Nanobody side chains at a mixed acidic and hydrophobic site

An aspartate stood out at this site: it sat on a strand, carrying a negative charge in a run of otherwise hydrophobic residues. It belonged to the target, an immunity protein 40 domain-containing protein from Microcystis, of which the sequence below may be a single domain. The binder was a nanobody (VHH).

Target sequence: MLKEQQLFDLYSSYGFTQGEELYLPISHSLNFLQDCQQNELAIIGIEGFIYENGEIIPQLDLIADFSSISTSDWQNYQNICNSAAKNFLLSVNIKDKSMVFNFVILSRYEWENSIYSRFK

Starting nanobody: QVQLVESGGGLVQAGGSLRLSCAASGFTFTYPAEAWYRQAPGKEREWVAAIFWRRGTTRYADSVKGRFTISRDNAKNTVYLQMNSLKPEDTAVYYCNVAQLVDVASNEQYWGQGTQVTVSA

A model of the two together, with the target as the first chain:
């Protein structure tokens, strides 16, 4: 089971890192999402950007925030978040090859110690 | 209803400073992101700075790095743009933009009406 940092390190060669944040093109973002699902990680936010000439330009219409989801069960929480993340990424009309994404991730451990769990 | 009230624009000499504010009301949740854009006469609107809900990460356009600082005061529900070492090319109408997603397929964006910044030589 890979921890968030190990998965982040694995994907660093498929995108780029700036300010300790990983940025991935859409094709690798879908793979990253699948690996998050397999490693007890929930995607709770997605931020989209245009990367041009070394500049990371935010696209505020490409922001997804699932952090308001609250369940009593980790498996349901993870499935709802990551399914929503997948649907968001599939809904993006990629007409600009410069599009990259970063992700806000919550581990099972973090979820169990957070306001997102009803069992705290 | 969400409303954005921008303030702090004006006329300033080159090398001077201004602080723009964007006060938001009508939200039931913390903003996921806020950005400042600007538009000079005859030019397309361009991104200037952004602050993201994710850990308060800040990003800047290359033309303003080191001179401008974006920050947020959650208690006042207000985002600031501190502009230092202003240049004539910073002259523009500055717009506040707030984005909040309400679900996977919906994106609600809100724009202020803009505030004029004029930098004289």
């Amino acid at each position: 089971m890979l921890k968030e940092q190990q998965l982040f390190d694995l994907y660093s060669s498929y995108g780029f890192t700036q300010g300790e944040e990983l940025y991935l093109p859409i094709s690798h973002s879908l793979n990253f999402l699948q690996d998050c699902q397999q490693n007890e990680l929930a995607i709770i936010g997605i931020e989209g950007f245009i990367y041009e000439n070394g500049e990371i330009i935010p696209q505020l219409d490409l922001i997804a925030d699932f952090s308001s989801i609250s369940t009593s069960d980790w498996q349901n929480y993870q499935n709802i978040c990551n399914s929503a993340a997948k649907n968001f990424l599939l809904s993006v009309n990629i007409k600009d090859k410069s599009m990259v994404f970063n992700f806000v991730i919550l581990s099972r451990y973090e979820w169990e110690n957070s306001i997102y769990s009803r069992f705290k | 209803q969400v409303q954005l009230v921008e303030s702090g624009g004006g006329l300033v000499q080159a090398g001077g400073s201004l602080r723009l504010s964007c006060a938001a009301s009508g939200f039931t949740f913390t903003y996921p992101a806020e950005a400042w854009y600007r538009q000079a006469p005859g030019k397309e609107r361009e991104w200037v700075a952004a602050i993201f809900w994710r850990r308060g990460t800040t990003r800047y356009a290359d033309s303003v790095k080191g001179r401008f600082t974006i920050s947020r005061d959650n208690a006042k529900n207000t985002v600031y743009l501190q502009m230092n070492s202003l240049k004539p090319e910073d002259t523009a109408v500055y717009y506040c933009n707030v984005a909040q997603l309400v679900d996977v397929a919906s994106n609600e964006q809100y724009w202020g009406q803009g505030t004029q910044v004029t930098v004289s030589a």

All structures and effects on binding were computed, not measured. Numbering is sequential along each chain, with no antibody scheme, which makes that aspartate target D65. Every change was made to the binder, and each round was compared with the working design, the best one up to that point. The starting nanobody had no reliably modelled position on the target.

Round 1. R55K, in CDR2, left predicted binding about where it was. Lysine kept the positive charge while replacing the broad guanidinium group with a compact amine. Neither version could be placed reliably on the target, and the starting sequence remained the working design.

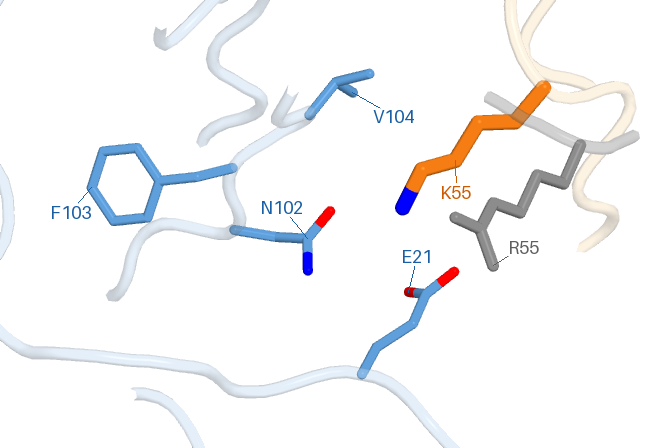
R55K near target E21, N102 and V104, with the old side chain in gray, the new one in orange and target residues in blue. In every panel, a dashed line is a polar contact in that particular model; the text goes by what most predictions agree on, which may be fewer bonds.

Round 2. R54L and R55K in CDR2, with A99G and Q109E in CDR3, came out behind in the prediction. The set removed a positive charge, added a negative one and gave CDR3 a flexible glycine. There were no trustworthy contacts to show which change mattered, and none was kept.

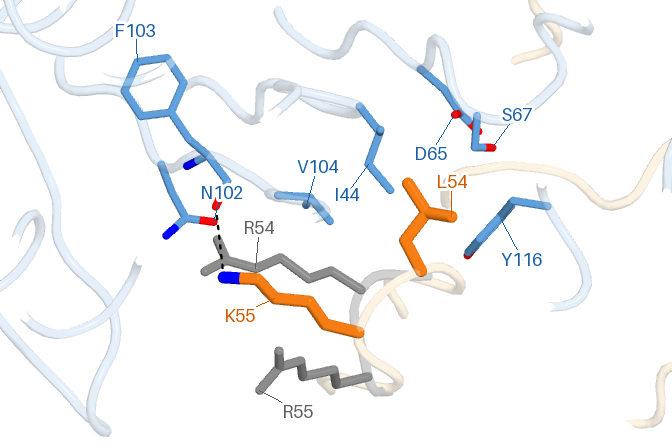
R54L and R55K beside target I44, D65 and V104.

Round 3. F52H, W53H and R59K in CDR2, plus L101W in CDR3, were predicted to destabilize the complex. Two large aromatics became smaller, more polar histidines, while CDR3 gained bulk. Losing hydrophobic surface in CDR2 may have hurt, but the binding mode stayed unresolved.

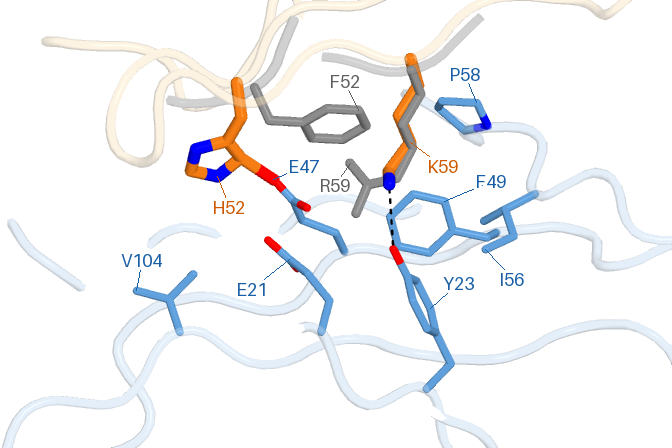
R59K and F52H with target E21, Y23, E47 and F49.

Round 4. A33F, alone in CDR1, gave a predicted loss. A methyl side chain became a benzyl group, so the position may have lacked room for a ring. The placement was too uncertain to confirm any crowding, and alanine stayed.

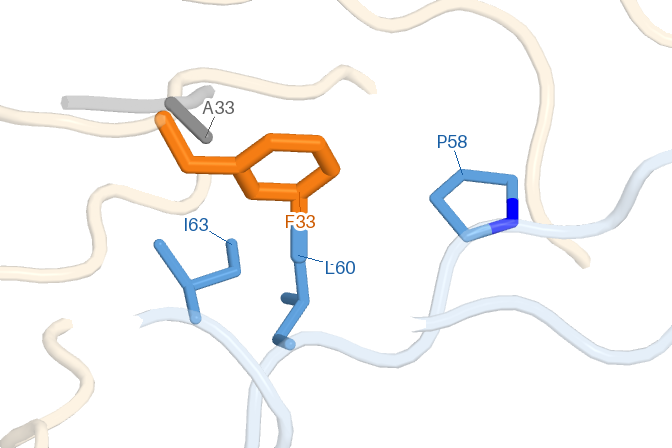
A33F near target P58, L60 and I63.

Round 5. Combining F52P and R59V in CDR2 with N97V and Q109N in CDR3 was expected to reduce affinity. Proline removed an aromatic ring and restricted the backbone, while the valines replaced hydrogen-bonding side chains. Any of these could have contributed, and no dependable structure separated them.

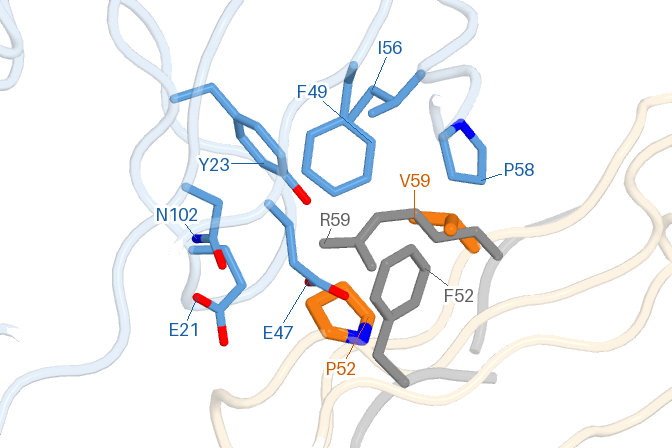
R59V and F52P among target E21, Y23, F49 and P58.

Round 6. With F52E as its only change, the nanobody fell behind in the prediction. This isolated the cost of trading the CDR2 phenyl ring for a carboxylate. An acid plausibly made a poor partner for a site with several acids of its own, although no firm contacts supported that inference.

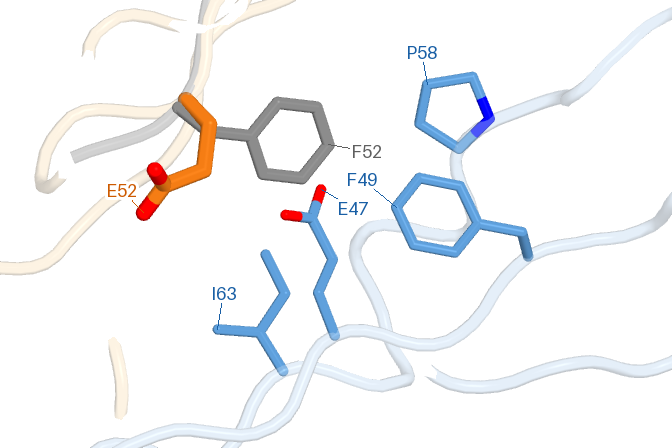
F52E alongside target E47, F49, P58 and I63.

Round 7. A33Y in CDR1, F52D and R54G in CDR2, and L101F in CDR3 together produced a predicted loss. A ring at binder position 33 and an acid at 52 echoed rounds 4 and 6. Those were reasonable suspects, but the complex was again too poorly defined to assign blame.

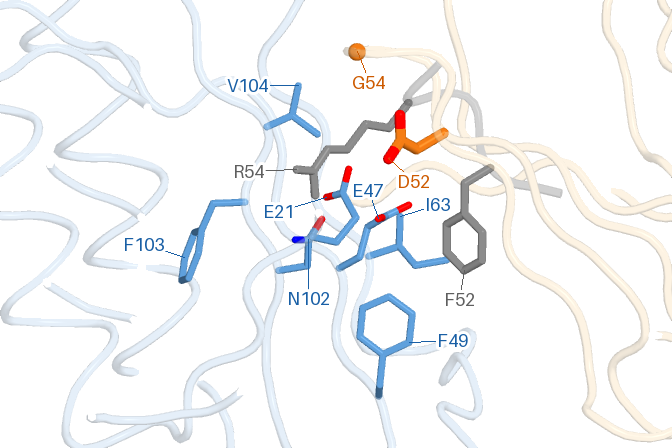
R54G and F52D with target E21, E47, F49 and V104.

Round 8. P32S and A33S in CDR1, F52D in CDR2 and L101W in CDR3 were predicted to make the complex less stable. The serines made CDR1 more polar and probably looser, and position 52 again lost its ring to an acid. No reliable contacts were available to explain the result.

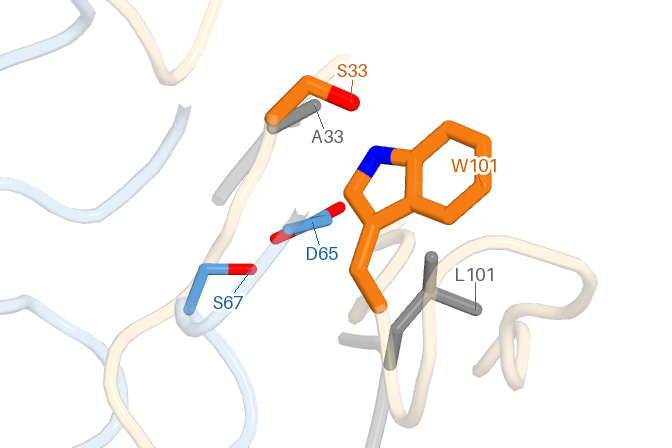
L101W and A33S near target D65 and S67, with the old binder laid onto the new pose.

Round 9. A50P, R54Y and T57L in CDR2, along with L101F in CDR3, were expected to lower affinity. Added hydrophobic bulk did not give this variant a settled position. Proline, which has no backbone NH to donate, might also have disturbed the strand leading into the CDR2 loop.

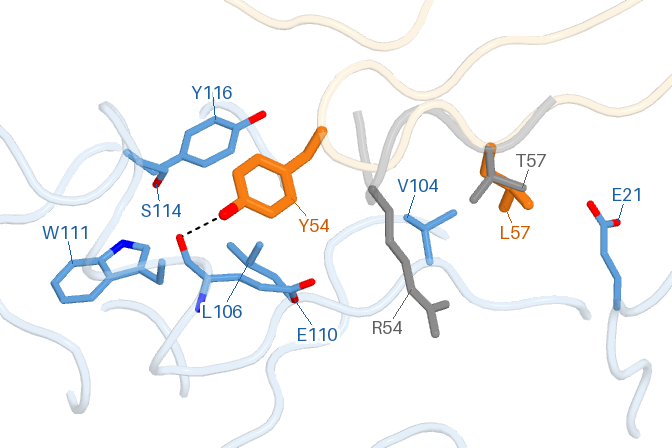
R54Y and T57L near target E21, V104 and Y116, with the old binder superimposed on the new pose.

Round 10. F52Y in CDR2 came out behind in the prediction. Tyrosine added only a hydroxyl, which suggested, together with F52E, that the position preferred a wholly nonpolar side chain. The geometry remained uncertain, and the starting sequence was still the working design.

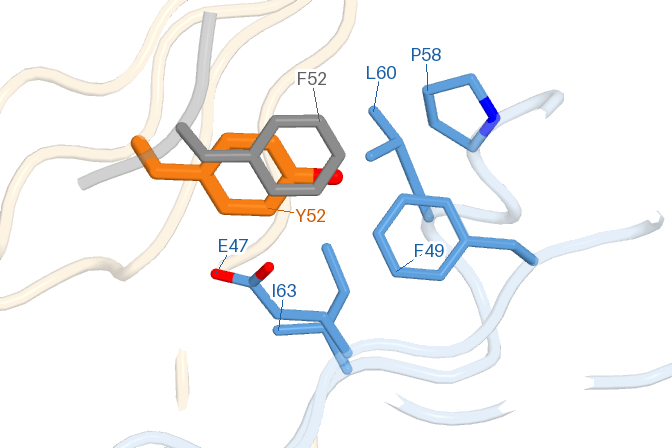
F52Y beside target E47, F49, P58, L60 and I63.

Round 11. R54I in CDR2 brought a large predicted gain. The nanobody now took up a defined position, with I54 lying against the target strand residues D65 and V104. Charge alone would have recommended arginine near an aspartate, but a compact aliphatic group probably fitted better against the valine and the carbon portion of D65. Leucine at this position had not rescued round 2, where other changes may have masked its effect. The R54I variant became the working design.

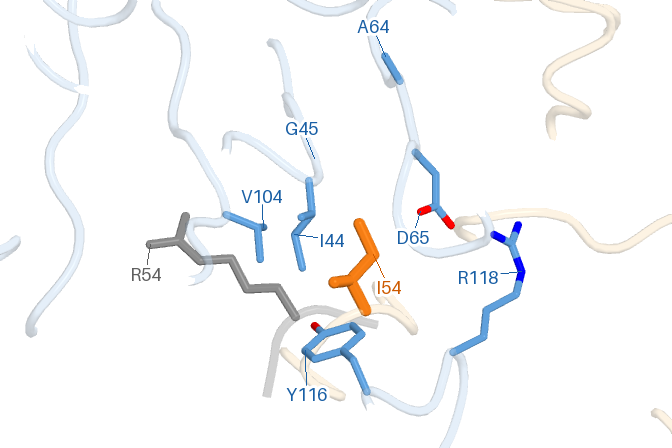
R54I among target I44, G45, D65 and V104.

Round 12. Y31S and P32H in CDR1, R55E in CDR2 and L101S in CDR3 were predicted to destabilize the complex severely. Binder R55 had formed a salt bridge with target E21; glutamate kept the contact with target V104 but lost the bridge. Binder L101 had rested on target A64, whereas serine found no lasting partner. Position 32 shifted from target I63 to D65, and position 31 made no consistent contact either way. The charge reversal and lost leucine packing were likely contributors, though neither was tested alone.

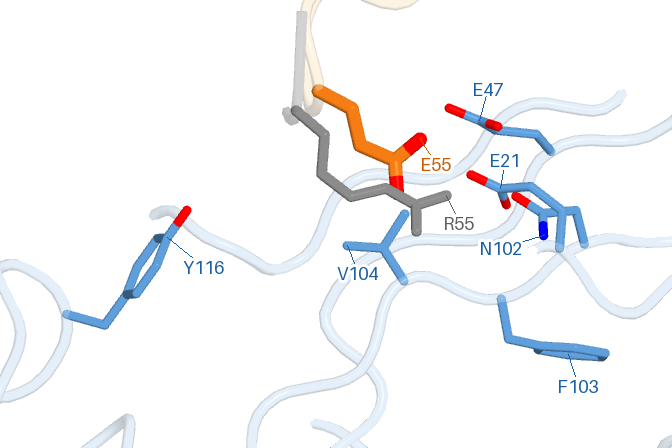
R55E with target E21, E47, N102 and V104.

Round 13. Y31E in CDR1, F52R and I54W in CDR2, and A105Y in CDR3 finished far behind in the prediction. In the working design, F52 had nestled among target E47, F49, P58 and I63, a largely nonpolar patch that probably suited arginine poorly. Tryptophan may have been too large for the place I54 held against target D65 and V104. Binder A105 had only grazed target S91, and Y31 had no regular partner. The variant lost its defined placement, so new contacts could not be read.

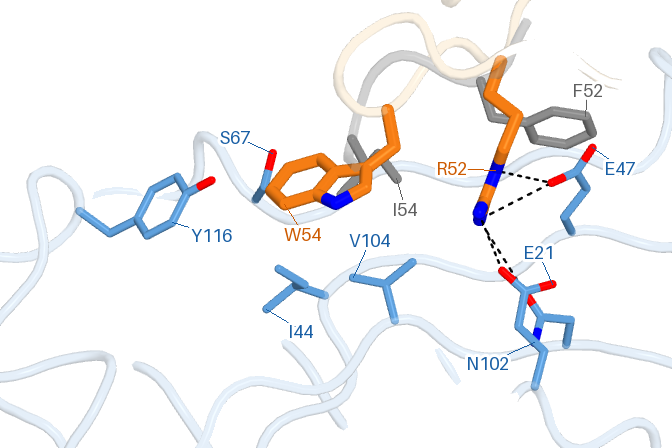
I54W and F52R near target E21, I44, E47 and V104.

Round 14. Y31R and A35D in CDR1, T57I in CDR2 and L101I in CDR3 were expected to reduce affinity sharply. Binder A35 had sat against target L60, L101 had met target A64, and T57 had lightly brushed target E21. Afterwards no clear binding mode remained. Putting a carboxylate against a leucine was a plausible cause, since burying an unpaired charge is costly, but the other changes could not be cleared.

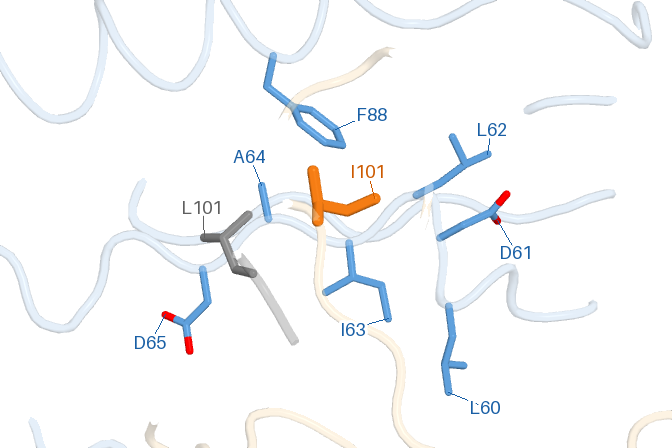
L101I near target I63, A64, D65 and F88, with the variant laid onto the earlier design's pose.

Round 15. Y31Q and A33I in CDR1, with I54R and R59E in CDR2, led to a large predicted loss. I54R undid round 11. Binder R59 had made a salt bridge to target E21, hydrogen-bonded to Y23 and leaned on F49, so glutamate there probably turned attraction into repulsion. A33I added bulk where alanine had just reached target L60 and I63. The variant could not be positioned reliably, and the reversion alone might have accounted for that.

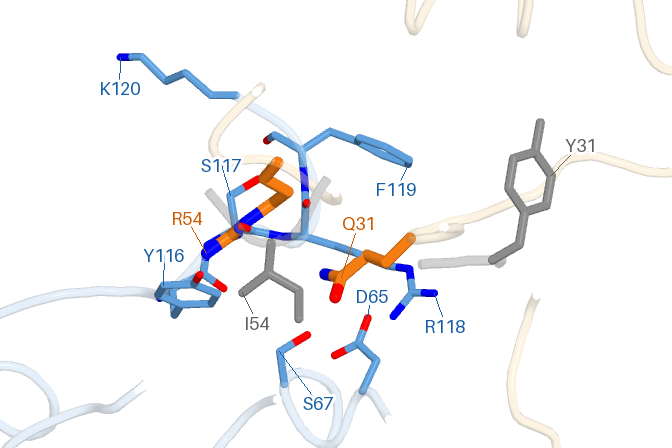
I54R and Y31Q near target D65, S67 and F119, with the variant superimposed on the earlier design's pose.

Round 16. T30Q and A35M in CDR1, plus V104I and N107E in CDR3, were predicted to destabilize the complex strongly. The binder's V104 had lain against target F66 and F88, and its A35 against target L60, so larger side chains may have crowded both spots. Binder N107 had hydrogen-bonded to the backbone of target D61, where glutamate risked setting one acid beside another. T30 had no lasting contact to lose. The variant had no dependable placement, and the working design still carried only R54I.

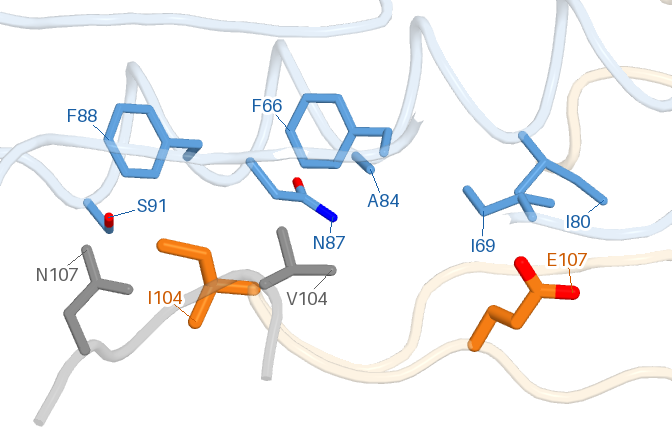
V104I and N107E with target F66, N87, F88 and S91.

Round 17. F29G in CDR1, with W53R, I54L and R55K in CDR2, was expected to enhance affinity. L54 kept the contacts with target D65 and V104 and also reached F119. K55 preserved both the salt bridge to target E21 and the packing against target V104. Position 53 traded a glancing contact with target F119 for one with K120, while position 29 had no steady partner before or after. Leucine's extra hydrophobic contact offered a plausible explanation, although the gain belonged to the whole set. All four changes entered the working design.

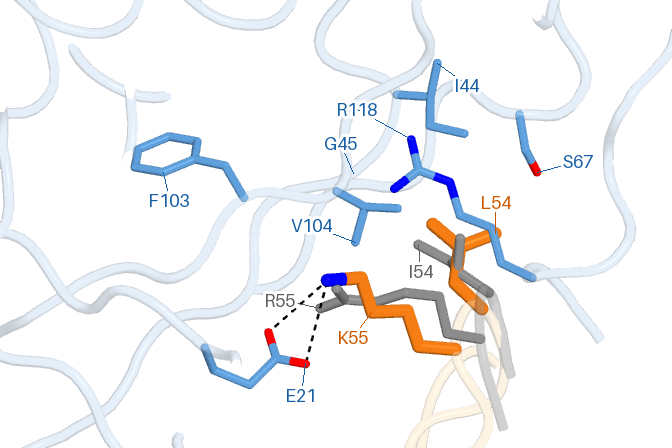
I54L and R55K beside target E21, I44, V104 and R118.

Round 18. T30R, P32V and E34M in CDR1, with N107V in CDR3, came out ahead in the prediction. Where T30 had no stable partner, R30 formed a salt bridge with target D65 and a hydrogen bond to S67. V32 kept proline's contact with target I63. E34M removed a negative charge and gave up a faint contact with target L60. V107 exchanged hydrogen bonds to the backbone of target L60 and I63 for packing against D61 and I63. Elsewhere, binder F52 gained target L60 and binder R59 gained a salt bridge to target E47, while binder A35 and A99 lost target L60 and binder A50 lost target P58. Better charge pairing may have outweighed those losses, but no change was isolated. All four were kept.

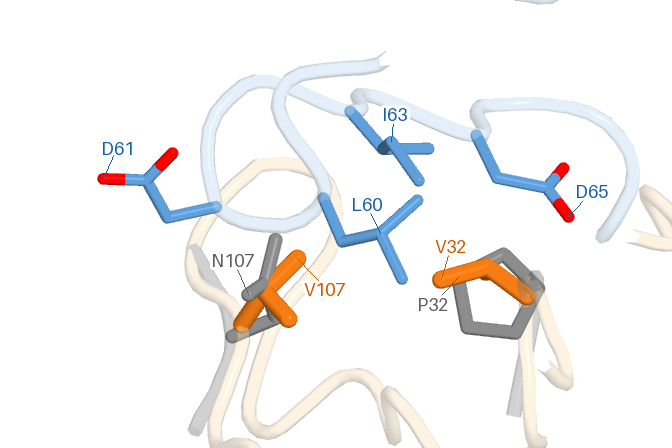
N107V and P32V with target L60, D61, I63 and D65.

The design from round 18 was the best overall, far ahead of the start in the prediction and with a confidently modelled interface. Relative to the starting nanobody, it carried F29G, T30R, P32V, E34M, W53R, R54L, R55K and N107V.

Final nanobody: QVQLVESGGGLVQAGGSLRLSCAASGFTGRYVAMAWYRQAPGKEREWVAAIFRLKGTTRYADSVKGRFTISRDNAKNTVYLQMNSLKPEDTAVYYCNVAQLVDVASVEQYWGQGTQVTVSA

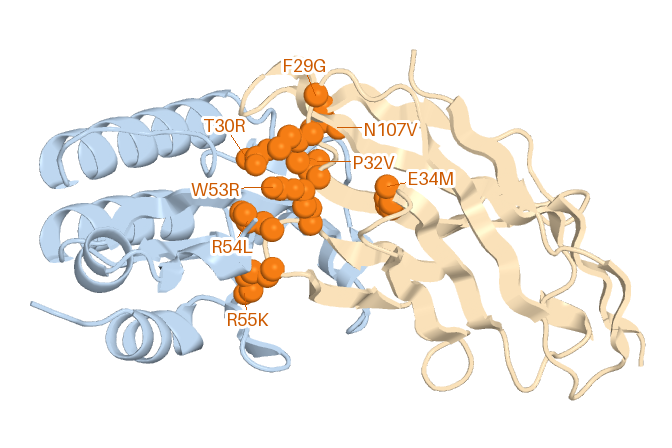
The whole final complex, with the target in pale blue, the binder in pale orange and side chains that differ from the start as orange spheres.

For this target, the predictions favored a hydrophobic CDR2 core flanked by positive charges. The clearest evidence supported a medium-sized aliphatic residue at binder position 54, where the final leucine met target I44, D65, V104 and F119. Phenylalanine was preferred at 52, against target E47, F49, P58, L60 and I63. Around them, basic side chains answered the target's acids: binder R30 and R53 paired with D65 in the final model, K55 with E21, and R59 with E21 and E47.

Nonpolar side chains filled out the modelled interface, though their individual worth was not tested. Binder V32 and V107 met target I63, binder A33 met L60, binder V104 and A105 met F66 and F88 respectively, and framework W47 met target I57 and P58. Binder V104 also made a backbone-to-backbone hydrogen bond with target D65.

Single changes argued against arginine at binder position 54, glutamate or tyrosine at 52, and phenylalanine at 33. More tentatively, because the evidence came from combined changes, the predictions disfavored aromatic bulk at 54 and acids at 35, 55, 59 or 107.